The target was a methylated-DNA-[protein]-cysteine S-methyltransferase DNA binding domain-containing protein from a SAR202 cluster bacterium.

Target sequence: MINCANKLPNTFEKIYAVVSSIPLGLVMTYSQVALYSGVTNPRLVGNALFKLNENNRNIPWQRVVNSRGRISDRSQEQMKNQKNLLESEGVCFDENDRIDLDIYGV

Starting nanobody, numbered sequentially along the chain: EVQLVESGGGLVQAGGSLRLSCAASGSISSAKAMGWYRQAPGKQRVVVASINRYGSTGYSNSVKGRFTISRDNAKNTVYLQMNSLKPEDTAVYYCWLYLNIFDEYWGQGTQVTVSS

The predicted pose of the binder on its target:
Amino acid sequence: MINCANKLPNTFEKIYAVVSSIPLGLVMTYSQVALYSGVTNPRLVGNALFKLNENNRNIPWQRVVNSRGRISDRSQEQMKNQKNLLESEGVCFDENDRIDLDIYGV
Amino acid sequence: EVQLVESGGGLVQAGGSLRLSCAASGSISSAKAMGWYRQAPGKQRVVVASINRYGSTGYSNSVKGRFTISRDNAKNTVYLQMNSLKPEDTAVYYCWLYLNIFDEYWGQGTQVTVSS
Repeated sequence: MINCANKLPNTFEKIYAVVSSIPLGLVMTYSQVALYSGVTNPRLVGNALFKLNENNRNIPWQRVVNSRGRISDRSQEQMKNQKNLLESEGVCFDENDRIDLDIYGV
Repeated sequence: EVQLVESGGGLVQAGGSLRLSCAASGSISSAKAMGWYRQAPGKQRVVVASINRYGSTGYSNSVKGRFTISRDNAKNTVYLQMNSLKPEDTAVYYCWLYLNIFDEYWGQGTQVTVSS
């Protein structure tokens, strides 16, 4: 059989490719990642990024934020880590911990 | 279409400095980001530094404190000042300009070789 169903779409790999394309100093929202990955459910983006913690890949997961320009609610340690990484990349947070998506969005 | 032309590469001894320039064929003032990537032999192209249209800069950890990116919108040019060069900085350095997710441009690259 030359065409078994062993070549299924890998939605995580599509998500990782889009996230890897986010330039240093810019951010993308979960909905934008989903749109550009051809994924209709932004929760799959969150799931794919969560799986990266297990694999320690060089994928810039820190550059994905929610639609309000905020780091998503997670452990305090993970939120501090993501903020520190973004600040080191030149992304500024305002006094309400928001990123101006007009300045820093793709 | 924007064309990017790098210059300033060459051979330098460890501890030395080089200044790379990237001249763009069109206005860079509307680009969301510009920057430098590098590709060492047998490795993937990785980011070195970026600067957005408002002047915010970012650096990879391996070059932070040693390299400085800057831009001159009047000359449509972005620069990379590379100080305290190490043999590990040996790579082809590519200028990069990001207009949006569909429109990014690359230069052809300039070789930087740091001898020990």

All structures and effects described here came from computational predictions, and none was measured.

The first design carried K32A in the nanobody's CDR1 and underperformed the starting sequence in silico. K32 had hydrogen-bonded to the backbone of target G105 and V106 and rested against V106. Alanine is too short to offer the same contacts, but the variant gave no reliable binding pose, so the cause remained uncertain.

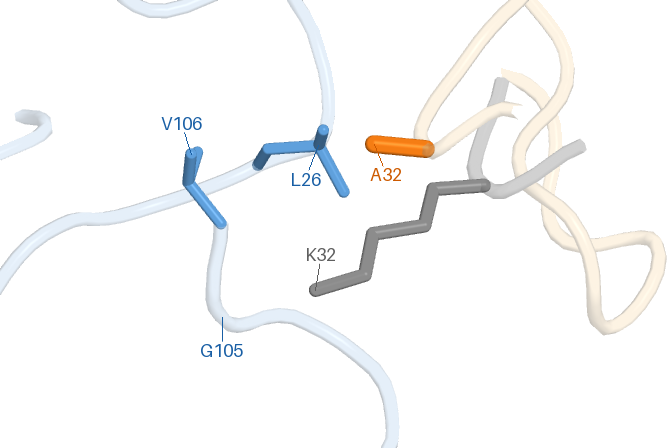
Binder change K32A beside target L26, G105 and V106, with the old side chain in gray, the new one in orange and target residues in blue. Here and below, any dashes link polar atoms that lie close in one sampled model; the text counts only contacts that most of the models share.

Y59D in CDR2 and I101P in CDR3 together increased predicted affinity, and this design became the running best. Position 59 only grazed target L24 and S88, before and after. Proline at 101 kept isoleucine's contact with target Y36 and added one with V106, while binder K32 lost its hydrogen bonds and packing. Proline may have stiffened CDR3 in a useful shape, although neither change could be credited alone.

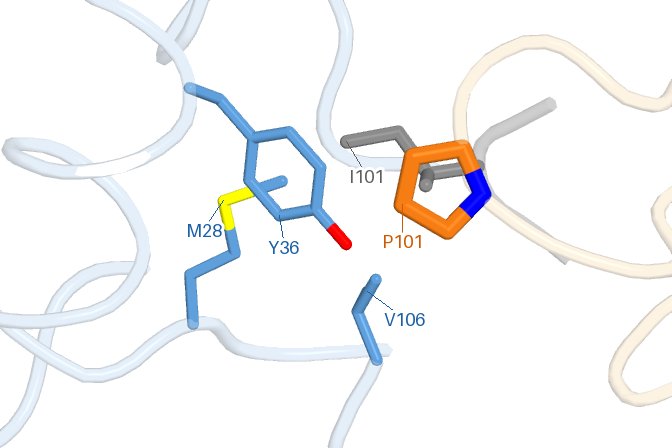
Binder change I101P with target M28, Y36 and V106.

R53L, in CDR2, was predicted to diminish binding sharply relative to the running best. The arginine had hydrogen-bonded to the backbone of target D102, which a leucine side chain cannot do. The loss of that polar link was a plausible cause, though the variant could not be placed on the target with confidence.

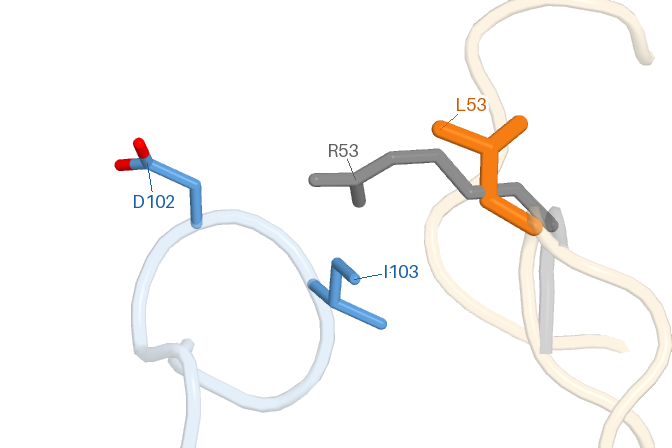
Binder change R53L near target D102 and I103, with the variant laid onto the earlier design's pose.

With K32V, predicted affinity was essentially unchanged, and lysine was retained. By now K32 only brushed target L26, G105 and V106, and valine brushed L26 and V106. Elsewhere, binder A33 gained packing against target P23, while binder Y98 lost target L26 and binder P101 lost target V106. In this background, the lysine's charge appeared dispensable.

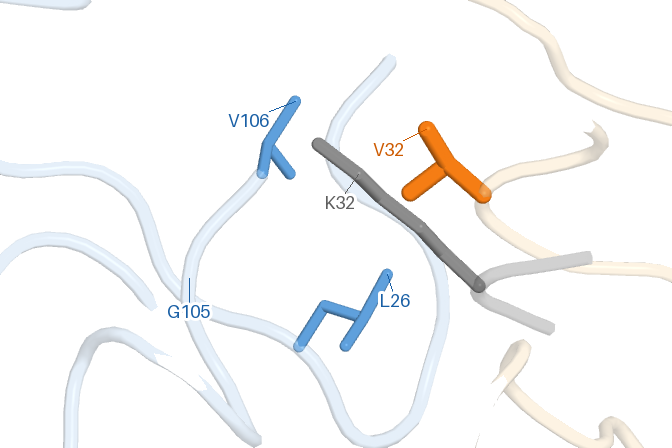
Binder change K32V with target L26, G105 and V106.

K32L was computed to be unfavorable and was not kept. It replaced the lysine's glancing contacts with no dependable pose at all. Since valine had been tolerated, hydrophobicity alone was an unlikely explanation. Side-chain shape may have mattered, but the contacts did not settle the point.

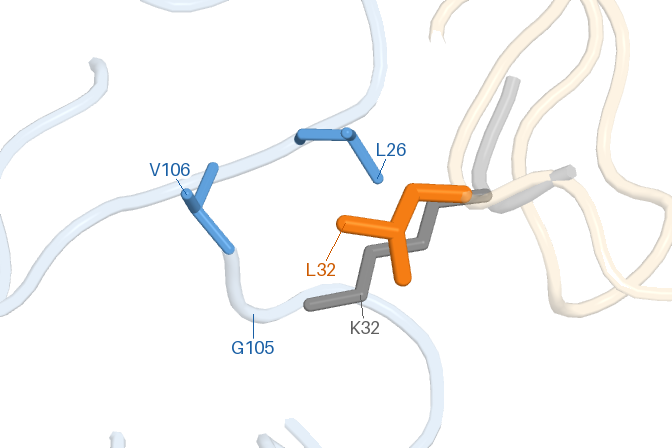
Binder change K32L near target L26, G105 and V106, with the variant laid onto the earlier design's pose.

The CDR2 change N52F underperformed the running best by a wide margin in silico. Asparagine had made only light contact with target I103 and Y104, and the phenylalanine variant produced no trustworthy pose. The ring was probably too bulky for the site, a reminder that a lightly touching residue need not have room to grow.

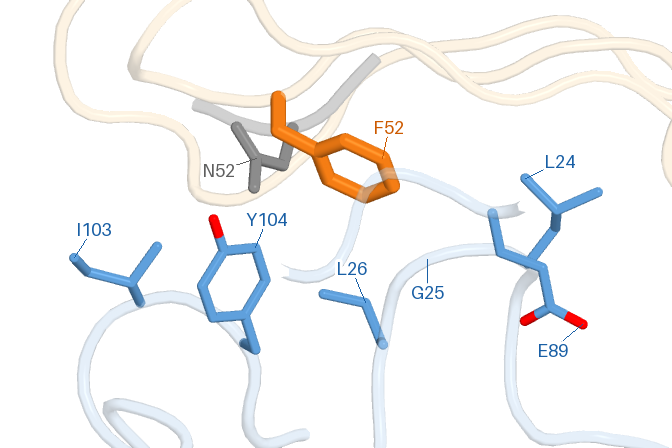
Binder change N52F among target L24, G25, L26, E89, I103 and Y104.

Y98F in CDR3 was predicted to boost binding and was carried forward. Tyrosine had lain against target P23, L26 and V106. Phenylalanine kept P23 and V106, and binder K32 took over from binder P101 in packing against target V106. Removing the hydroxyl may have suited this nonpolar patch, because a polar group is costly to bury without a hydrogen-bond partner.

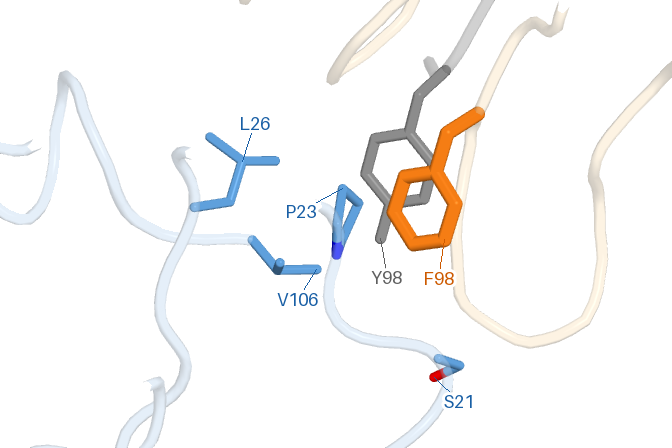
Binder change Y98F with target S21, P23, L26 and V106.

Predicted affinity fell steeply with F98G, so phenylalanine stayed. The change removed the ring that had covered target P23 and V106, and no convincing pose remained. Glycine may also have loosened the loop. Read alongside Y98F, the result suggested that the ring was the useful part of the original tyrosine.

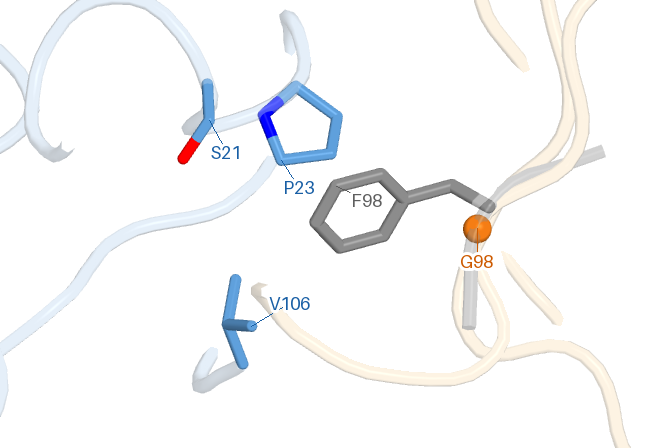
Binder change F98G with target S21, P23 and V106.

S50R, in CDR2, decreased predicted affinity. Serine had hydrogen-bonded to the backbone of target L24. Arginine packed against target P23 and L24 instead, but its positive charge came close to that of target R63, and the pose shifted. Bulk, repulsion and the missing hydrogen bond could each have outweighed the added packing.

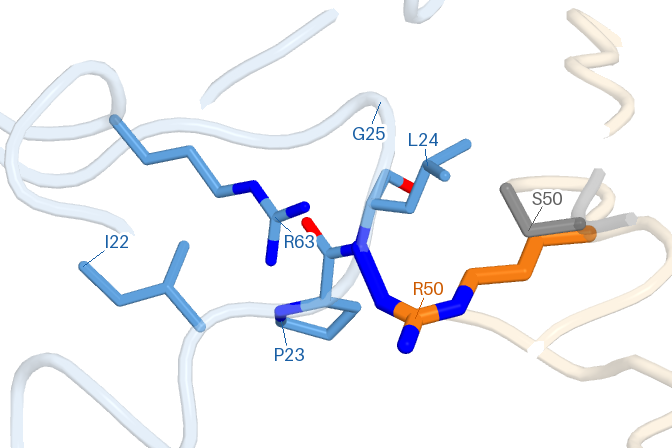
Binder change S50R with target I22, P23, L24, G25 and R63.

The G58A design outperformed the running best in silico and replaced it. Glycine at this CDR2 position had scarcely reached target L24 and E89, whereas alanine packed against both. A single methyl group seemed to fill a small gap between the L24 loop and the helix bearing E89.

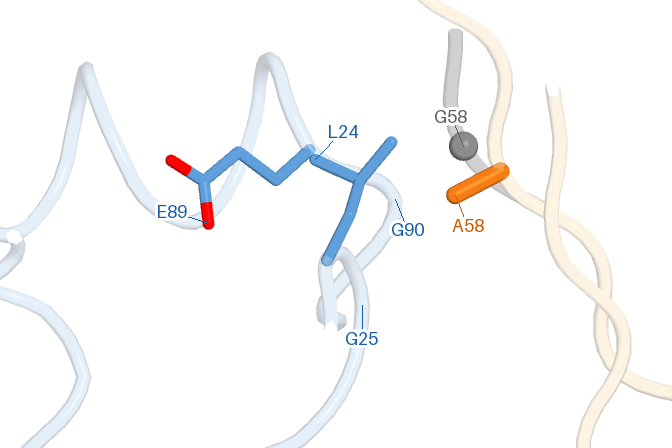
Binder change G58A with target L24, G25, E89 and G90.

Combining R53S with P101Y was computed to be unfavorable, and neither was kept. Serine at 53 made no lasting target contact, giving up the arginine's hydrogen bond to the D102 backbone. Tyrosine at 101 lay against target M28 and Y36, as proline had. Binder K32 gained a hydrogen bond to the target G105 backbone and binder F98 gained packing on target L26, while binder A33 lost target P23. The decline agreed with R53L, but the two changes could not be separated.

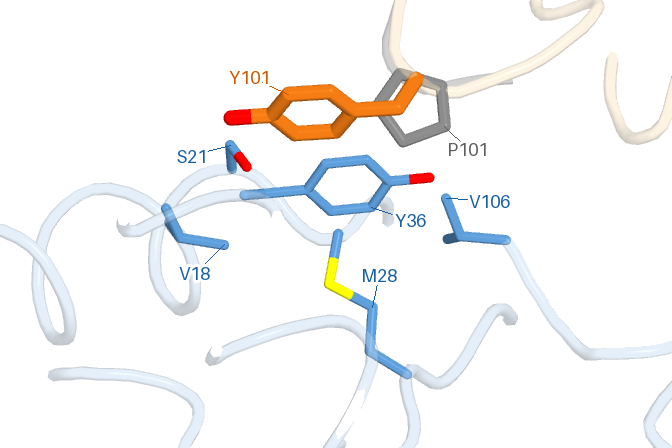
Binder change P101Y with target V18, S21, M28, Y36 and V106, with the old binder laid onto the new pose.

K32R was predicted to diminish binding. Arginine preserved the lysine's packing against target V106 and added a hydrogen bond to the G105 backbone, so the contacts did not explain the loss. An extra hydrogen bond was no guarantee of a better design, and lysine remained.

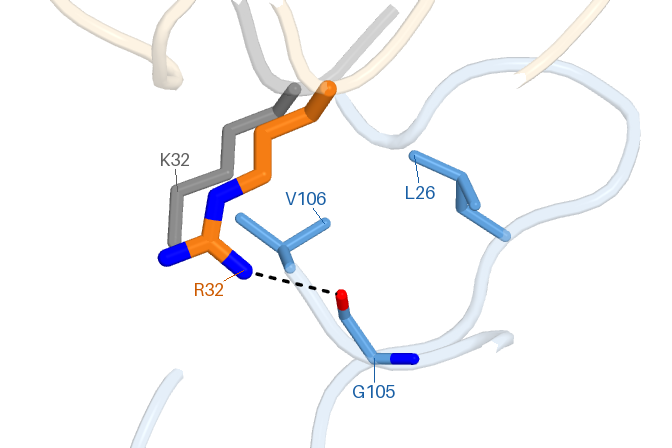
Binder change K32R with target L26, G105 and V106.

Predicted affinity rose with Y54H in CDR2, making this design the running best. Histidine kept the tyrosine's packing against target I103 and added a hydrogen bond to the backbone of target D102. Its smaller ring, with nitrogens able to form hydrogen bonds, may have suited a site where a nonpolar side chain adjoins accessible backbone.

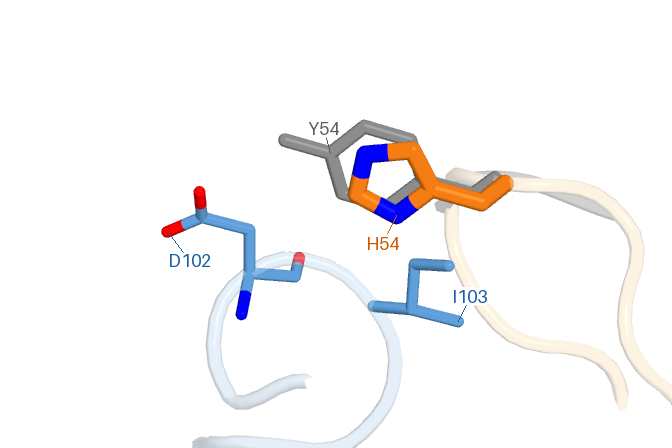
Binder change Y54H with target D102 and I103.

The next design combined S56I and T57P in CDR2 with F102L and E104Q in CDR3. It outperformed the running best in silico, and all four changes were carried forward. Isoleucine at 56 packed against target Y104, which serine had only skimmed, while proline at 57 lost threonine's faint contact with target G90. At binder position 102, leucine rested on target Y36, whereas phenylalanine had rested on A17 and V18. Binder Q104 just reached target S21, where glutamate had made no steady contact.

Neighboring contacts rearranged too. Binder F98 gained packing on target S21, and binder P101 on target V18. Binder K32 lost its packing on target V106, and binder N100 its hydrogen bond to target Y36. Better nonpolar packing may have driven the gain, but no single change was isolated.

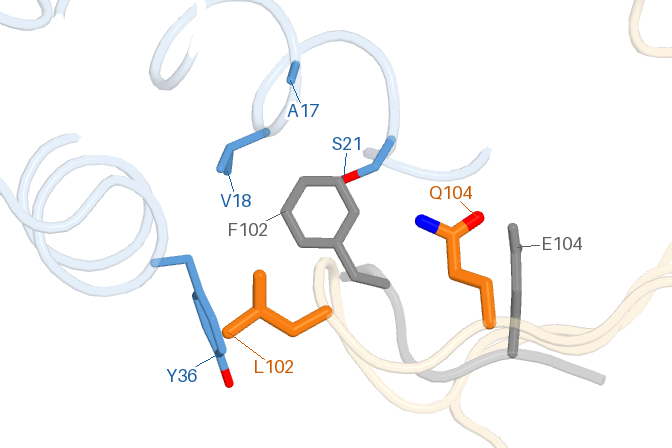
Binder changes F102L and E104Q with target A17, V18, S21 and Y36.

S50Y was computed to be strongly unfavorable. Like serine, tyrosine hydrogen-bonded to the target L24 backbone, and it also packed against P23 and L24. Binder K32 and H54 gained packing on target V106 and D102, respectively, but binder A33, V47 and N52 lost theirs on target P23, L24 and L26. As with arginine, a large residue at 50 appeared to disturb the surrounding fit.

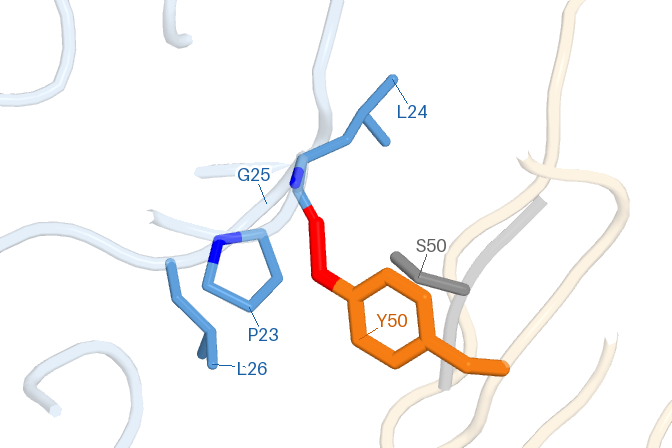
Binder change S50Y with target P23, L24, G25 and L26.

The reversion H54Y left predicted affinity about level, and histidine was retained. Tyrosine still packed against target I103 but lacked the hydrogen bond to the D102 backbone. Histidine's earlier advantage therefore seemed either modest or dependent on its neighbors, which had since changed.

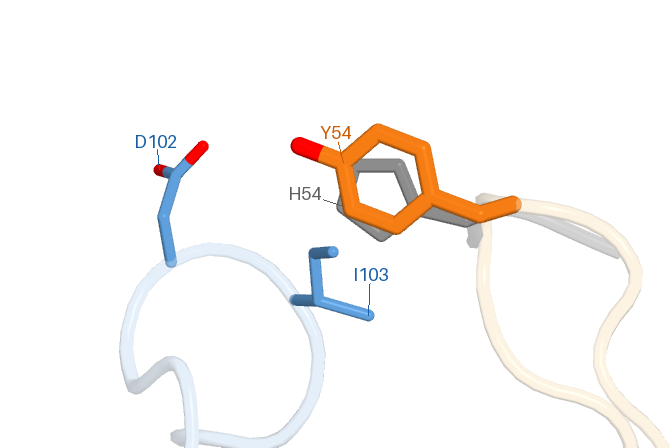
Binder change H54Y with target D102 and I103.

N52M caused a large decrease in predicted affinity and was set aside. In the running best, asparagine packed against target L26 and hydrogen-bonded to the I103 backbone. Methionine touched target G25, L26 and Y104 but lacked that bond, and framework residue K64 of the binder lost its own hydrogen bond to the target S88 backbone. Together with N52F, this suggested that the site preferred a compact polar residue to a larger nonpolar one.

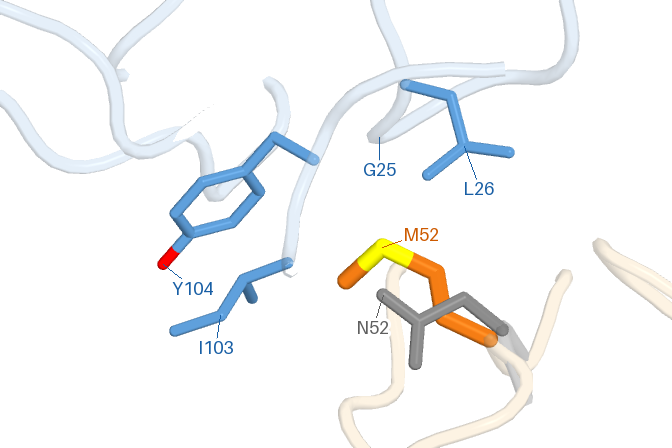
Binder change N52M with target G25, L26, I103 and Y104.

The best design overall carried Y54H, S56I, T57P, G58A, Y59D, Y98F, I101P, F102L and E104Q. It far outperformed the starting nanobody in silico, and its interface was predicted with confidence.

Final sequence: EVQLVESGGGLVQAGGSLRLSCAASGSISSAKAMGWYRQAPGKQRVVVASINRHGIPADSNSVKGRFTISRDNAKNTVYLQMNSLKPEDTAVYYCWLFLNPLDQYWGQGTQVTVSS

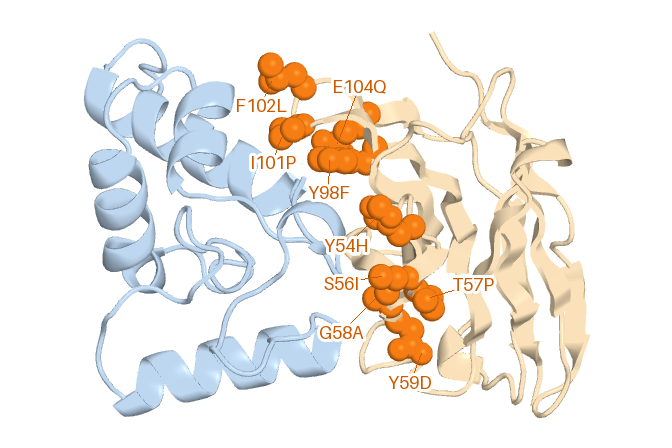
The whole final complex, with the target in pale blue, the binder in pale orange and side chains that differ from the start as orange spheres.

The predictions favored a binder that fitted closely around the target's P23 to L26 loop. Binder A33, W96 and F98 covered P23, while binder V47 and A58 packed against L24. Position 98 did best with a nonpolar aromatic ring, 58 with alanine over glycine, and 50 with a small serine bonded to the L24 backbone.

Along the target's D102 to Y104 helix, the predictions favored backbone hydrogen bonds combined with packing. Binder position 52 called for asparagine, 54 accepted histidine or tyrosine against target I103, and I56 covered target Y104. Binder R53 was best retained, although it was not among the final design's main contacts. Binder N100, P101 and L102 gathered on target Y36, and framework K64 bonded to the target S88 backbone, though their individual contributions were not isolated.

The predictions argued against large side chains at binder positions 50 and 52, positive charge near target R63, leucine at binder position 53 and removal of the ring at 98. Binder position 32 tolerated lysine or valine but fared worse with alanine, leucine or arginine. Added contacts tended to help when they left the surrounding fit intact.